The target was ribonuclease VapC from Actinomycetes: MTLIVDANVLVAVMNRKDKRHSEMQALLSARTDDFVVTPYVVAEVTYLLQKYAGAQAEIQFMEAVRDGVFREEFHPDDATRIIELMKQFASFPLGAADASVIAVAERLHVSDIATADQHFRAVRTAGLDYINVIP

The starting binder was a nanobody, numbered here sequentially along its chain: EVQLVESGGGLVQPGGSLRLSCAASGFNFGMYAMSWVRQAPGKGLEWIGRIDFRGDTDYNPSLQSLVTISRDNSKNTLYLQMNSLRAEDTATYYCARNAPDDKELLDYWGQGTTVTVSS

Modelled complex:
Amino acid sequence: MTLIVDANVLVAVMNRKDKRHSEMQALLSARTDDFVVTPYVVAEVTYLLQKYAGAQAEIQFMEAVRDGVFREEFHPDDATRIIELMKQFASFPLGAADASVIAVAERLHVSDIATADQHFRAVRTAGLDYINVIP
Amino acid sequence: EVQLVESGGGLVQPGGSLRLSCAASGFNFGMYAMSWVRQAPGKGLEWIGRIDFRGDTDYNPSLQSLVTISRDNSKNTLYLQMNSLRAEDTATYYCARNAPDDKELLDYWGQGTTVTVSS
């Protein structure tokens, strides 16, 4: 099984002082999936961790990415689909990082997305019947 | 199912060093804290230390200078490095998984590997 993980969950897991830390750590610990992240999410998480948790938390996150705890999924053609999704959902709006999560979910045929952002519940695409937002 | 398999035990001379390994399977190793525990012959369990999924360690103060816990999440493997071994370090060494909702509860254990420190 594969779970696409959004930045807000990863920040909570990596920052002990985050108010959702225990909840999000328990959420991911209960799963046996491959955890997948996009380069856009990685960039956002590293920025937020450096800003709010410090450089050690940022390094620890990148070590987790290096070691495959969070598998970074990149394909050069994702940008085409990201742009299409941003245009389709321009009224949200749907940002590039969020669109990258959906694009990778479609390409990998994965419906499960871990995020605190409820906007993902409203997304319907030709590649997925619906998005299963977790929690 | 959850499996933890220790290896690397054996006979070592006083003052020597030894590295124990614990191969993990059947769970998402990279999201769990892991502990080492030992039991000397005829004695109770002694907690050695813990390493959380991020790599932060916490040690029994009486052993802190003698041991180092590390992990390689790409290989699902936990390590215990022991240095300057003494006869009193003779024990069975266990790898254990910390429960996700109570870091002080150890919910799965390996079979143990025996270390004997003797001339």
């Amino acid at each position: 099984m594969t779970l696409i993980v959004d930045a807000n969950v990863l920040v909570a897991v990596m920052n002990r002082k985050d108010k959702r830390h225990s909840e999000m750590q328990a959420l991911l610990s209960a799963r046996t999936d491959d955890f997948v992240v996009t380069p856009y999410v990685v960039a956002e998480v590293t920025y937020l961790l450096q800003k709010y948790a410090g450089a050690q938390a940022e390094i620890q996150f990148m070590e987790a990415v290096r070691d495959g705890v969070f598998r970074e999924e990149f394909h050069p053609d994702d940008a085409t689909r990201i742009i299409e999704l941003m245009k389709q959902f321009a009224s949200f709006p749907l940002g590039a990082a969020d669109a990258s999560v959906i694009a990778v979910a479609e390409r990998l045929h994965v419906s499960d997305i871990a995020t605190a952002d409820q906007h993902f519940r409203a997304v319907r695409t030709a590649g997925l019947d619906y998005i299963n937002v977790i929690p | 199912e959850v499996q933890l398999v220790e290896s690397g035990g054996g006979l070592v001379q006083p003052g020597g060093s030894l590295r124990l390994s614990c191969a993990a399977s059947g769970f998402n190793f990279g999201m769990y804290a892991m502990s080492w525990v030992r039991q000397a012959p005829g004695k109770g369990l002694e907690w050695i230390g813990r390493i959380d999924f991020r790599g932060d360690t916490d040690y029994n103060p009486s052993l802190q200078s003698l041991v180092t816990i590390s992990r390689d999440n790409s290989k699902n493997t936990l390590y215990l490095q022991m240095n300057s071994l003494r006869a009193e370090d003779t024990a069975t060494y266990y790898c254990a998984r910390n429960a996700p909702d109570d870091k002080e509860l150890l919910d799965y254990w390996g079979q143990g590997t025996t270390v004997t420190v003797s001339s």

All structures and effects on binding below came from a prediction model, so they are presumably sensible guesses and not measurements.

The first design carried the binder substitution N28V and ranked lower than the start, which remained the incumbent. In CDR1, N28 had hydrogen-bonded to the backbone of target R31 and rested against target F35. With valine there, the binder could not be placed with confidence. Valine has no side-chain donor or acceptor, so the loss of a polar anchor was a plausible cause.

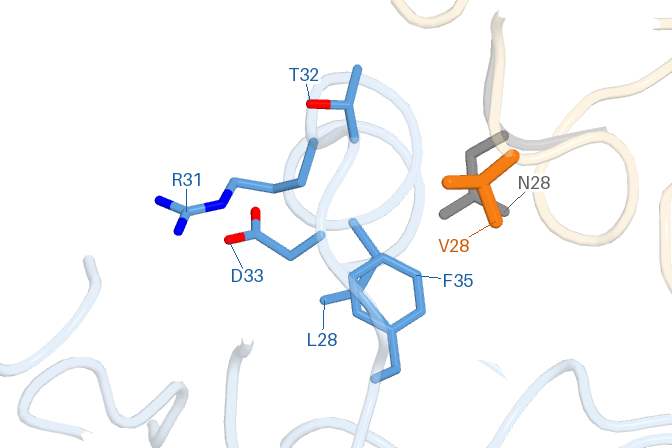
N28V near target L28, R31, T32, D33 and F35, with the old side chain gray, the new one orange and the target's residues blue. Each close-up shows one of several predicted models, with close polar atoms joined by dashes; a bond that most other predictions lack is treated as absent in the text.

For F53S+D56L, both in CDR2, the predicted effect was strongly negative. Binder F53 had lain against target V13 and Q25, and binder D56 had hydrogen-bonded to target Q60. The variant had no reliable binding arrangement. Serine removed a broad nonpolar surface and leucine removed a hydrogen-bond acceptor, and either loss could have mattered.

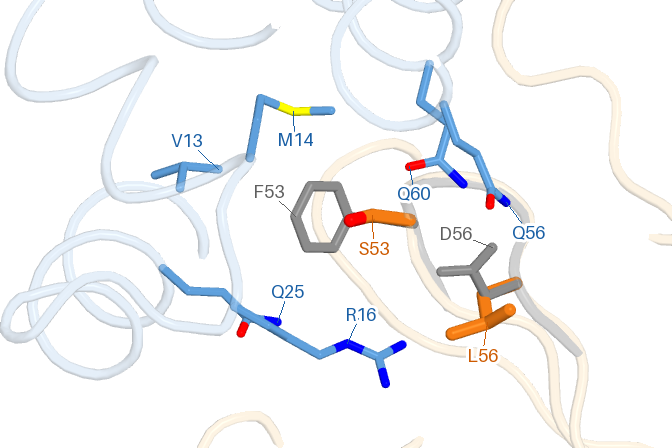
F53S+D56L, laid onto the earlier design's pose, near target V13, M14, R16, Q25 and Q60.

A33D, in CDR1, ranked higher and became the incumbent. The alanine had made no steady contact, whereas the aspartate hydrogen-bonded to target Q25. Nearby, binder M31 moved its backbone hydrogen bond from target S29 to Q25 and packed against S29, and binder F53 gained contact with target H21. A carboxylate is a good acceptor for a glutamine amide, and the new bond may have helped seat both loops against this helical surface.

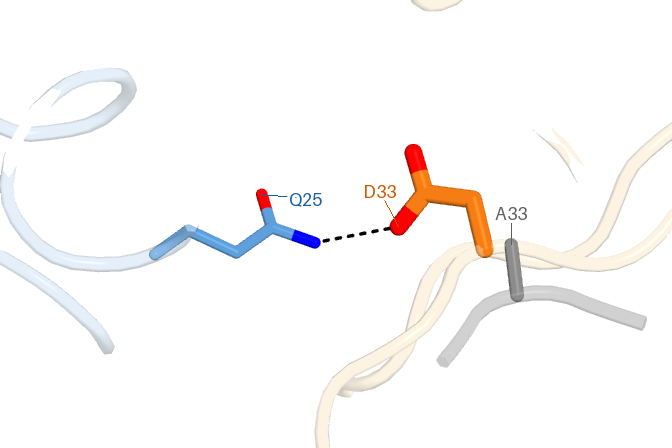
A33D beside target Q25.

Adding Y32H gave what was expected to be a stronger binder, and it too was carried forward. The CDR1 tyrosine had touched target S29 and hydrogen-bonded to its backbone. Histidine kept the packing without the bond. Its smaller ring may have been easier to accommodate, but the contacts did not explain the gain.

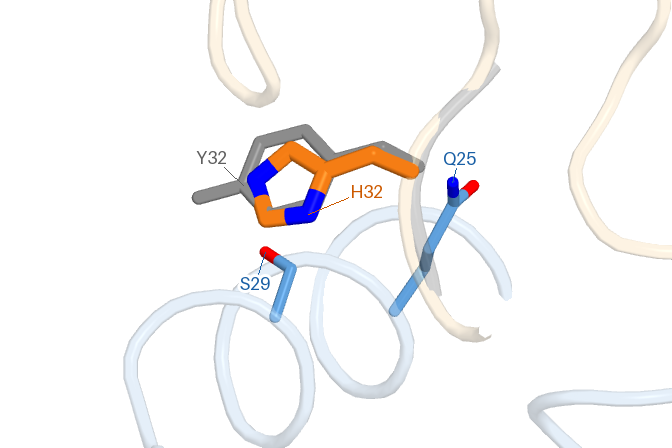
Y32H beside target Q25 and S29.

F53Y+R54S ranked far lower than the incumbent. Binder F53 had sat against target V13, H21 and Q25. Its CDR2 neighbour R54 had packed along target M14, R16 and Q60, hydrogen-bonded to the M14 backbone and used its own backbone to bond to Q60, although its positive charge lay close to that of R16. No dependable pose emerged for the variant. The added hydroxyl and the much shorter side chain came together, so this design could not separate their effects.

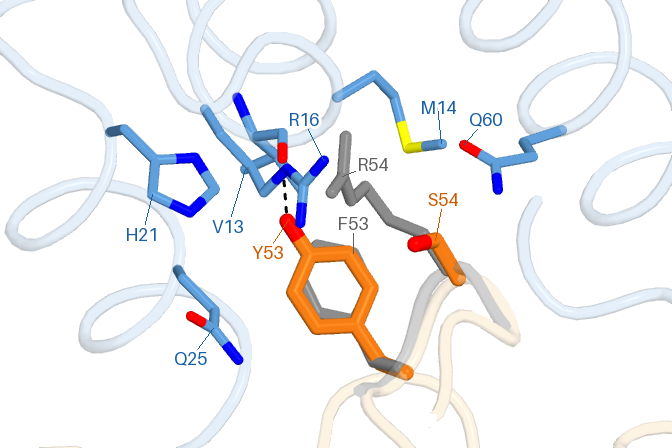
F53Y+R54S among target V13, M14, R16, H21, Q25 and Q60.

The predicted effect of R54F alone was negative. Phenylalanine still packed against target M14, R16 and Q60 and also reached H21, but both hydrogen bonds at this position disappeared, as did the one between binder D33 and target Q25. The like-charge pairing with target R16 was gone, along with another between binder D72 and target D67. Apparently that relief did not make up for the lost bonds, perhaps because the rigid ring shifted the fit.

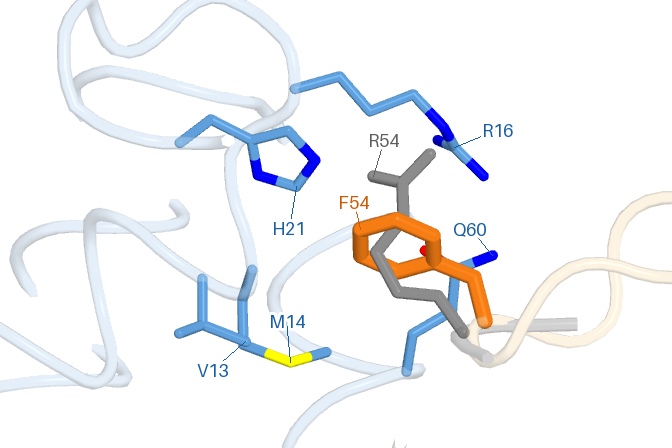
R54F among target V13, M14, R16, H21 and Q60.

With H32N+R54N, the design was expected to be a weaker binder. Binder N32 only grazed target S29, where histidine had packed against it. Binder N54 retained just the packing against target Q60, giving up M14 and R16, and binder N28 lost its bond to the backbone of target R31. Both asparagines seemed to offer too little surface, though neither could be blamed individually.

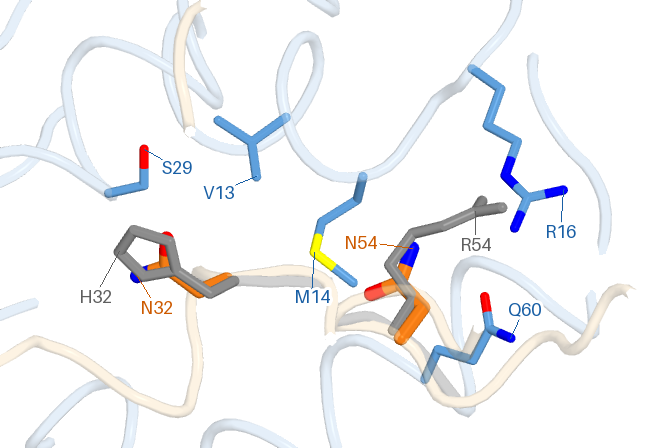
H32N+R54N with target V13, M14, R16, S29 and Q60.

F53V+K103G had a large negative predicted effect. Valine at binder position 53 touched target Q25 but no longer reached V13 or H21. In CDR3, K103 had hydrogen-bonded to target Q25, and glycine made no lasting contact. Binder M31 picked up target V13, while binder R54 lost its bond to the backbone of target M14. The pair thus removed both aromatic packing and a polar contact, and each may have contributed.

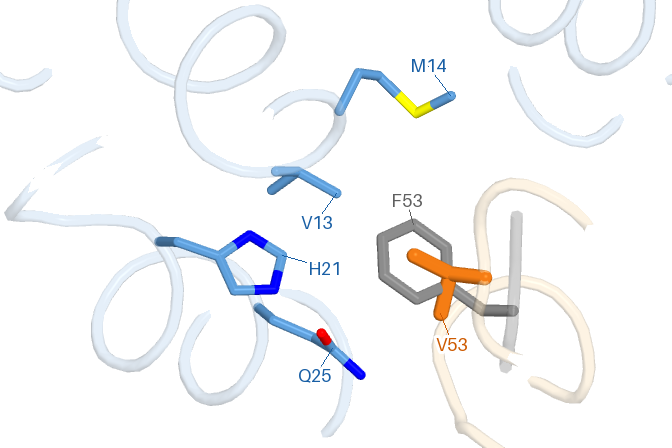
F53V with target V13, M14, H21 and Q25.

The CDR1 pair M31L+D33W ranked far lower. Binder M31 had nestled among target L28, S29, F35 and F70, and both its backbone and binder D33 had hydrogen-bonded to target Q25. The variant's placement was too uncertain to read new contacts from. Tryptophan might have crowded a spot suited to a small polar group, and leucine might have fitted less well than methionine.

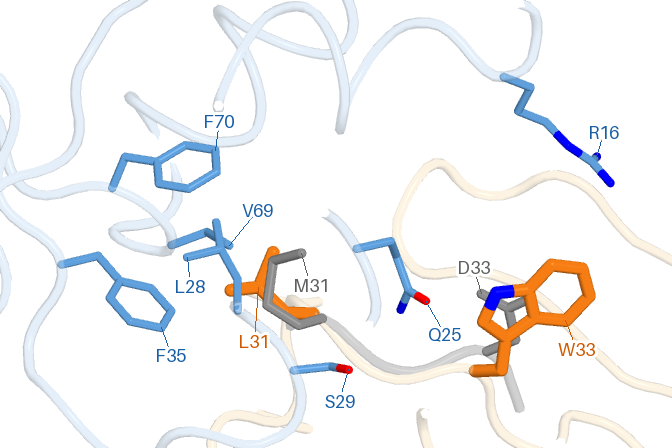
M31L+D33W with target R16, Q25, L28, S29, F35, V69 and F70.

R54T was expected to bind more weakly than the incumbent. Threonine stayed against target M14 and Q60, but it lost contact with R16 and made neither of the hydrogen bonds seen with arginine. As with phenylalanine, removing the positive charge was not enough. This short, beta-branched side chain probably covered too little of the patch.

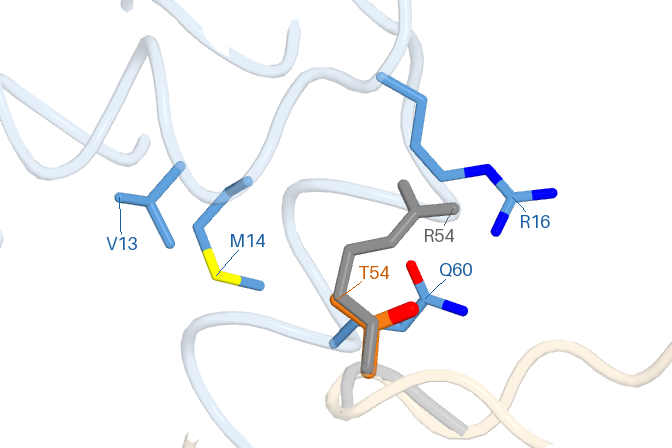
R54T near target V13, M14, R16 and Q60.

For R54L+L106F the predicted effect was positive, and the pair joined A33D and Y32H in the incumbent. Binder L54 packed against target M14 and R16 without charge repulsion and, unlike phenylalanine or threonine, kept its backbone hydrogen bond to target Q60. The bond to the M14 backbone was lost. Position 106, in CDR3, had no steady target contact before or after.

Elsewhere, binder N28 gained packing against target T32 and a bond to the backbone of target D33, and binder H32 bonded to the backbone of target S29. Binder D56 lost its bond to target Q60, and binder D72 no longer lay near the like charge of target D67. Leucine plausibly offered a suitable size and shape without the charge, but neither substitution was tested alone, and F106 may have acted indirectly.

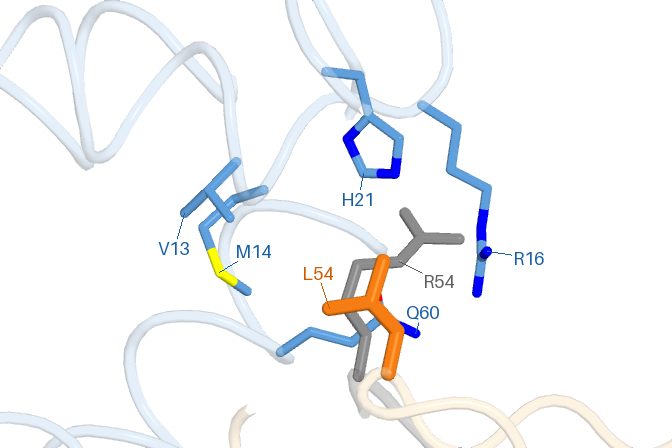
R54L among target V13, M14, R16, H21 and Q60.

H32D+D33S ranked far lower than this new incumbent. Binder D32 hydrogen-bonded to target S29 but lacked the histidine's packing, and binder S33 made no steady contact in place of the bond to target Q25. The changes spread: binder N28 lost its contacts with target T32 and D33, and binder D56 stopped packing against target R16. Moving the carboxylate one position along CDR1 preserved the loop's charge, which suggested that the placement of its groups mattered more than their net charge.

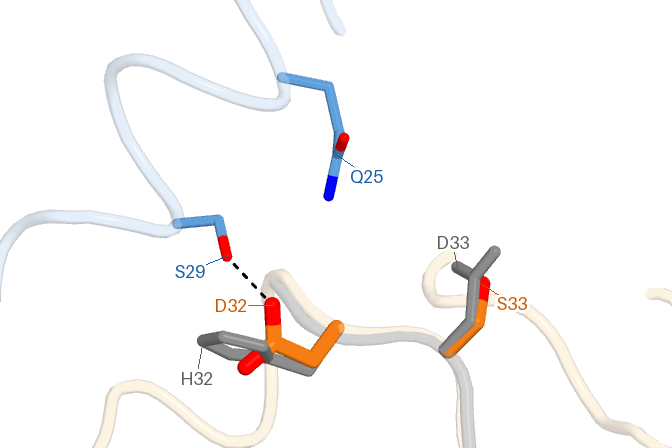
H32D+D33S beside target Q25 and S29.

On its own, F53Y gave a design expected to be a weaker binder. Tyrosine made a new hydrogen bond to the backbone of target V13 and still packed against V13 and Q25, but it lost H21. Binder M31 and D33 both lost their bonds to target Q25, and binder D56 lost its packing against target R16. Accommodating the hydroxyl seemed to cost more in the surrounding network than the new bond returned.

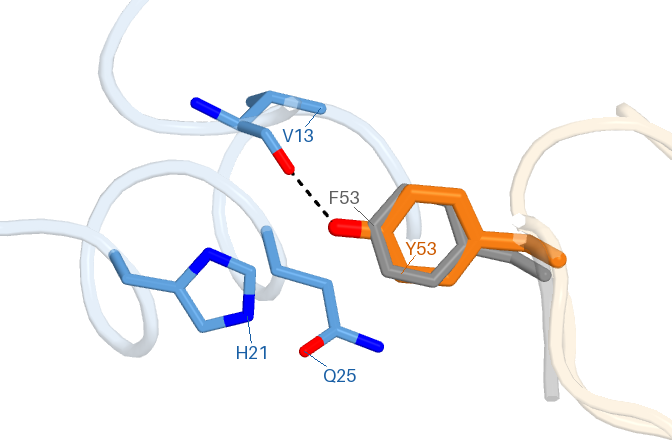
F53Y with target V13, H21 and Q25.

M31L by itself ranked lower. Leucine kept the backbone bond to target Q25 and the packing against L28, S29 and F35, but it touched target V69 instead of F70. Binder N73, in the framework, lost its own contact with V69, and binder N28 lost its bond to the backbone of target D33. The longer, unbranched methionine probably followed this hydrophobic patch more closely.

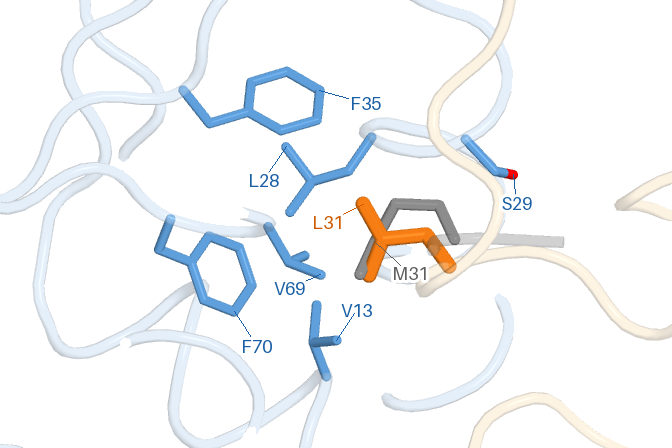
M31L among target V13, L28, S29, F35, V69 and F70.

The predicted effect of G30Q+F53L was strongly negative. In CDR1, G30 had only brushed target V69, and glutamine packed against both A64 and V69. Binder L53, however, kept only target Q25, and binder N28 lost its contacts with target R31, T32 and D33. Replacing glycine may have altered the loop, and losing the ring may have left target V13 and H21 less well covered. The two effects could not be told apart.

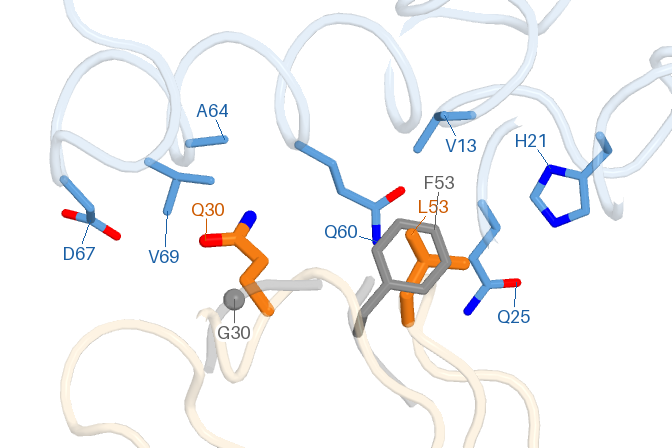
G30Q+F53L with target V13, H21, Q25, Q60, A64, D67 and V69.

The best design overall carried Y32H+A33D+R54L+L106F. It ranked far higher than the start, and its interface was predicted with moderate confidence.

Its sequence was: EVQLVESGGGLVQPGGSLRLSCAASGFNFGMHDMSWVRQAPGKGLEWIGRIDFLGDTDYNPSLQSLVTISRDNSKNTLYLQMNSLRAEDTATYYCARNAPDDKELFDYWGQGTTVTVSS

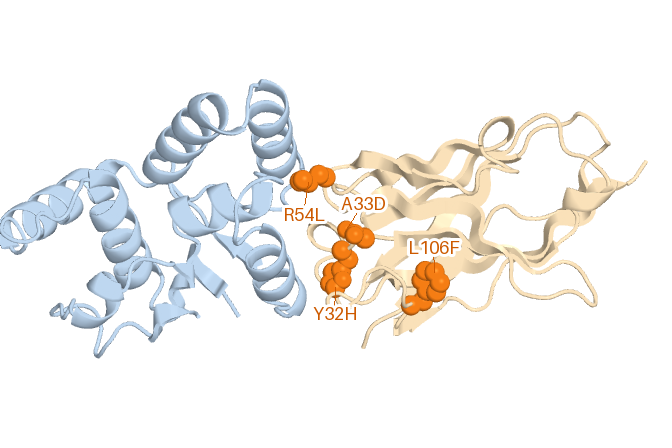
The whole final complex, with the target pale blue, the binder pale orange and the side chains that differ from the start as orange spheres.

Against this target, the predictions favored an interface carried mainly by CDR1 and CDR2. In CDR1 they favored asparagine at 28 to bond to the target's loop backbone, flexible methionine at 31 against target L28, F35 and F70, histidine at 32 against target S29, and aspartate at 33 to bond to target Q25. In CDR2 they favored phenylalanine at 53 across target V13, H21 and Q25, and uncharged, medium-sized leucine at 54 against target M14 and R16, although leucine was seen only together with binder F106. Around this core, binder D52 and D56 formed salt bridges with target R16, binder K103 bonded to target Q25, and framework N73 and S74 touched target V69 and D67, respectively. None of these supporting residues was varied alone.

The predictions disfavored valine at binder position 28, leucine at 31, tyrosine at 53, and phenylalanine or threonine at 54. Every design without a ring at 53 ranked far lower, though each carried a second substitution. A new contact or a relieved charge was generally not favored when it came at the expense of the hydrogen bonds to target Q25 or to the backbone of the target's R31 to D33 loop.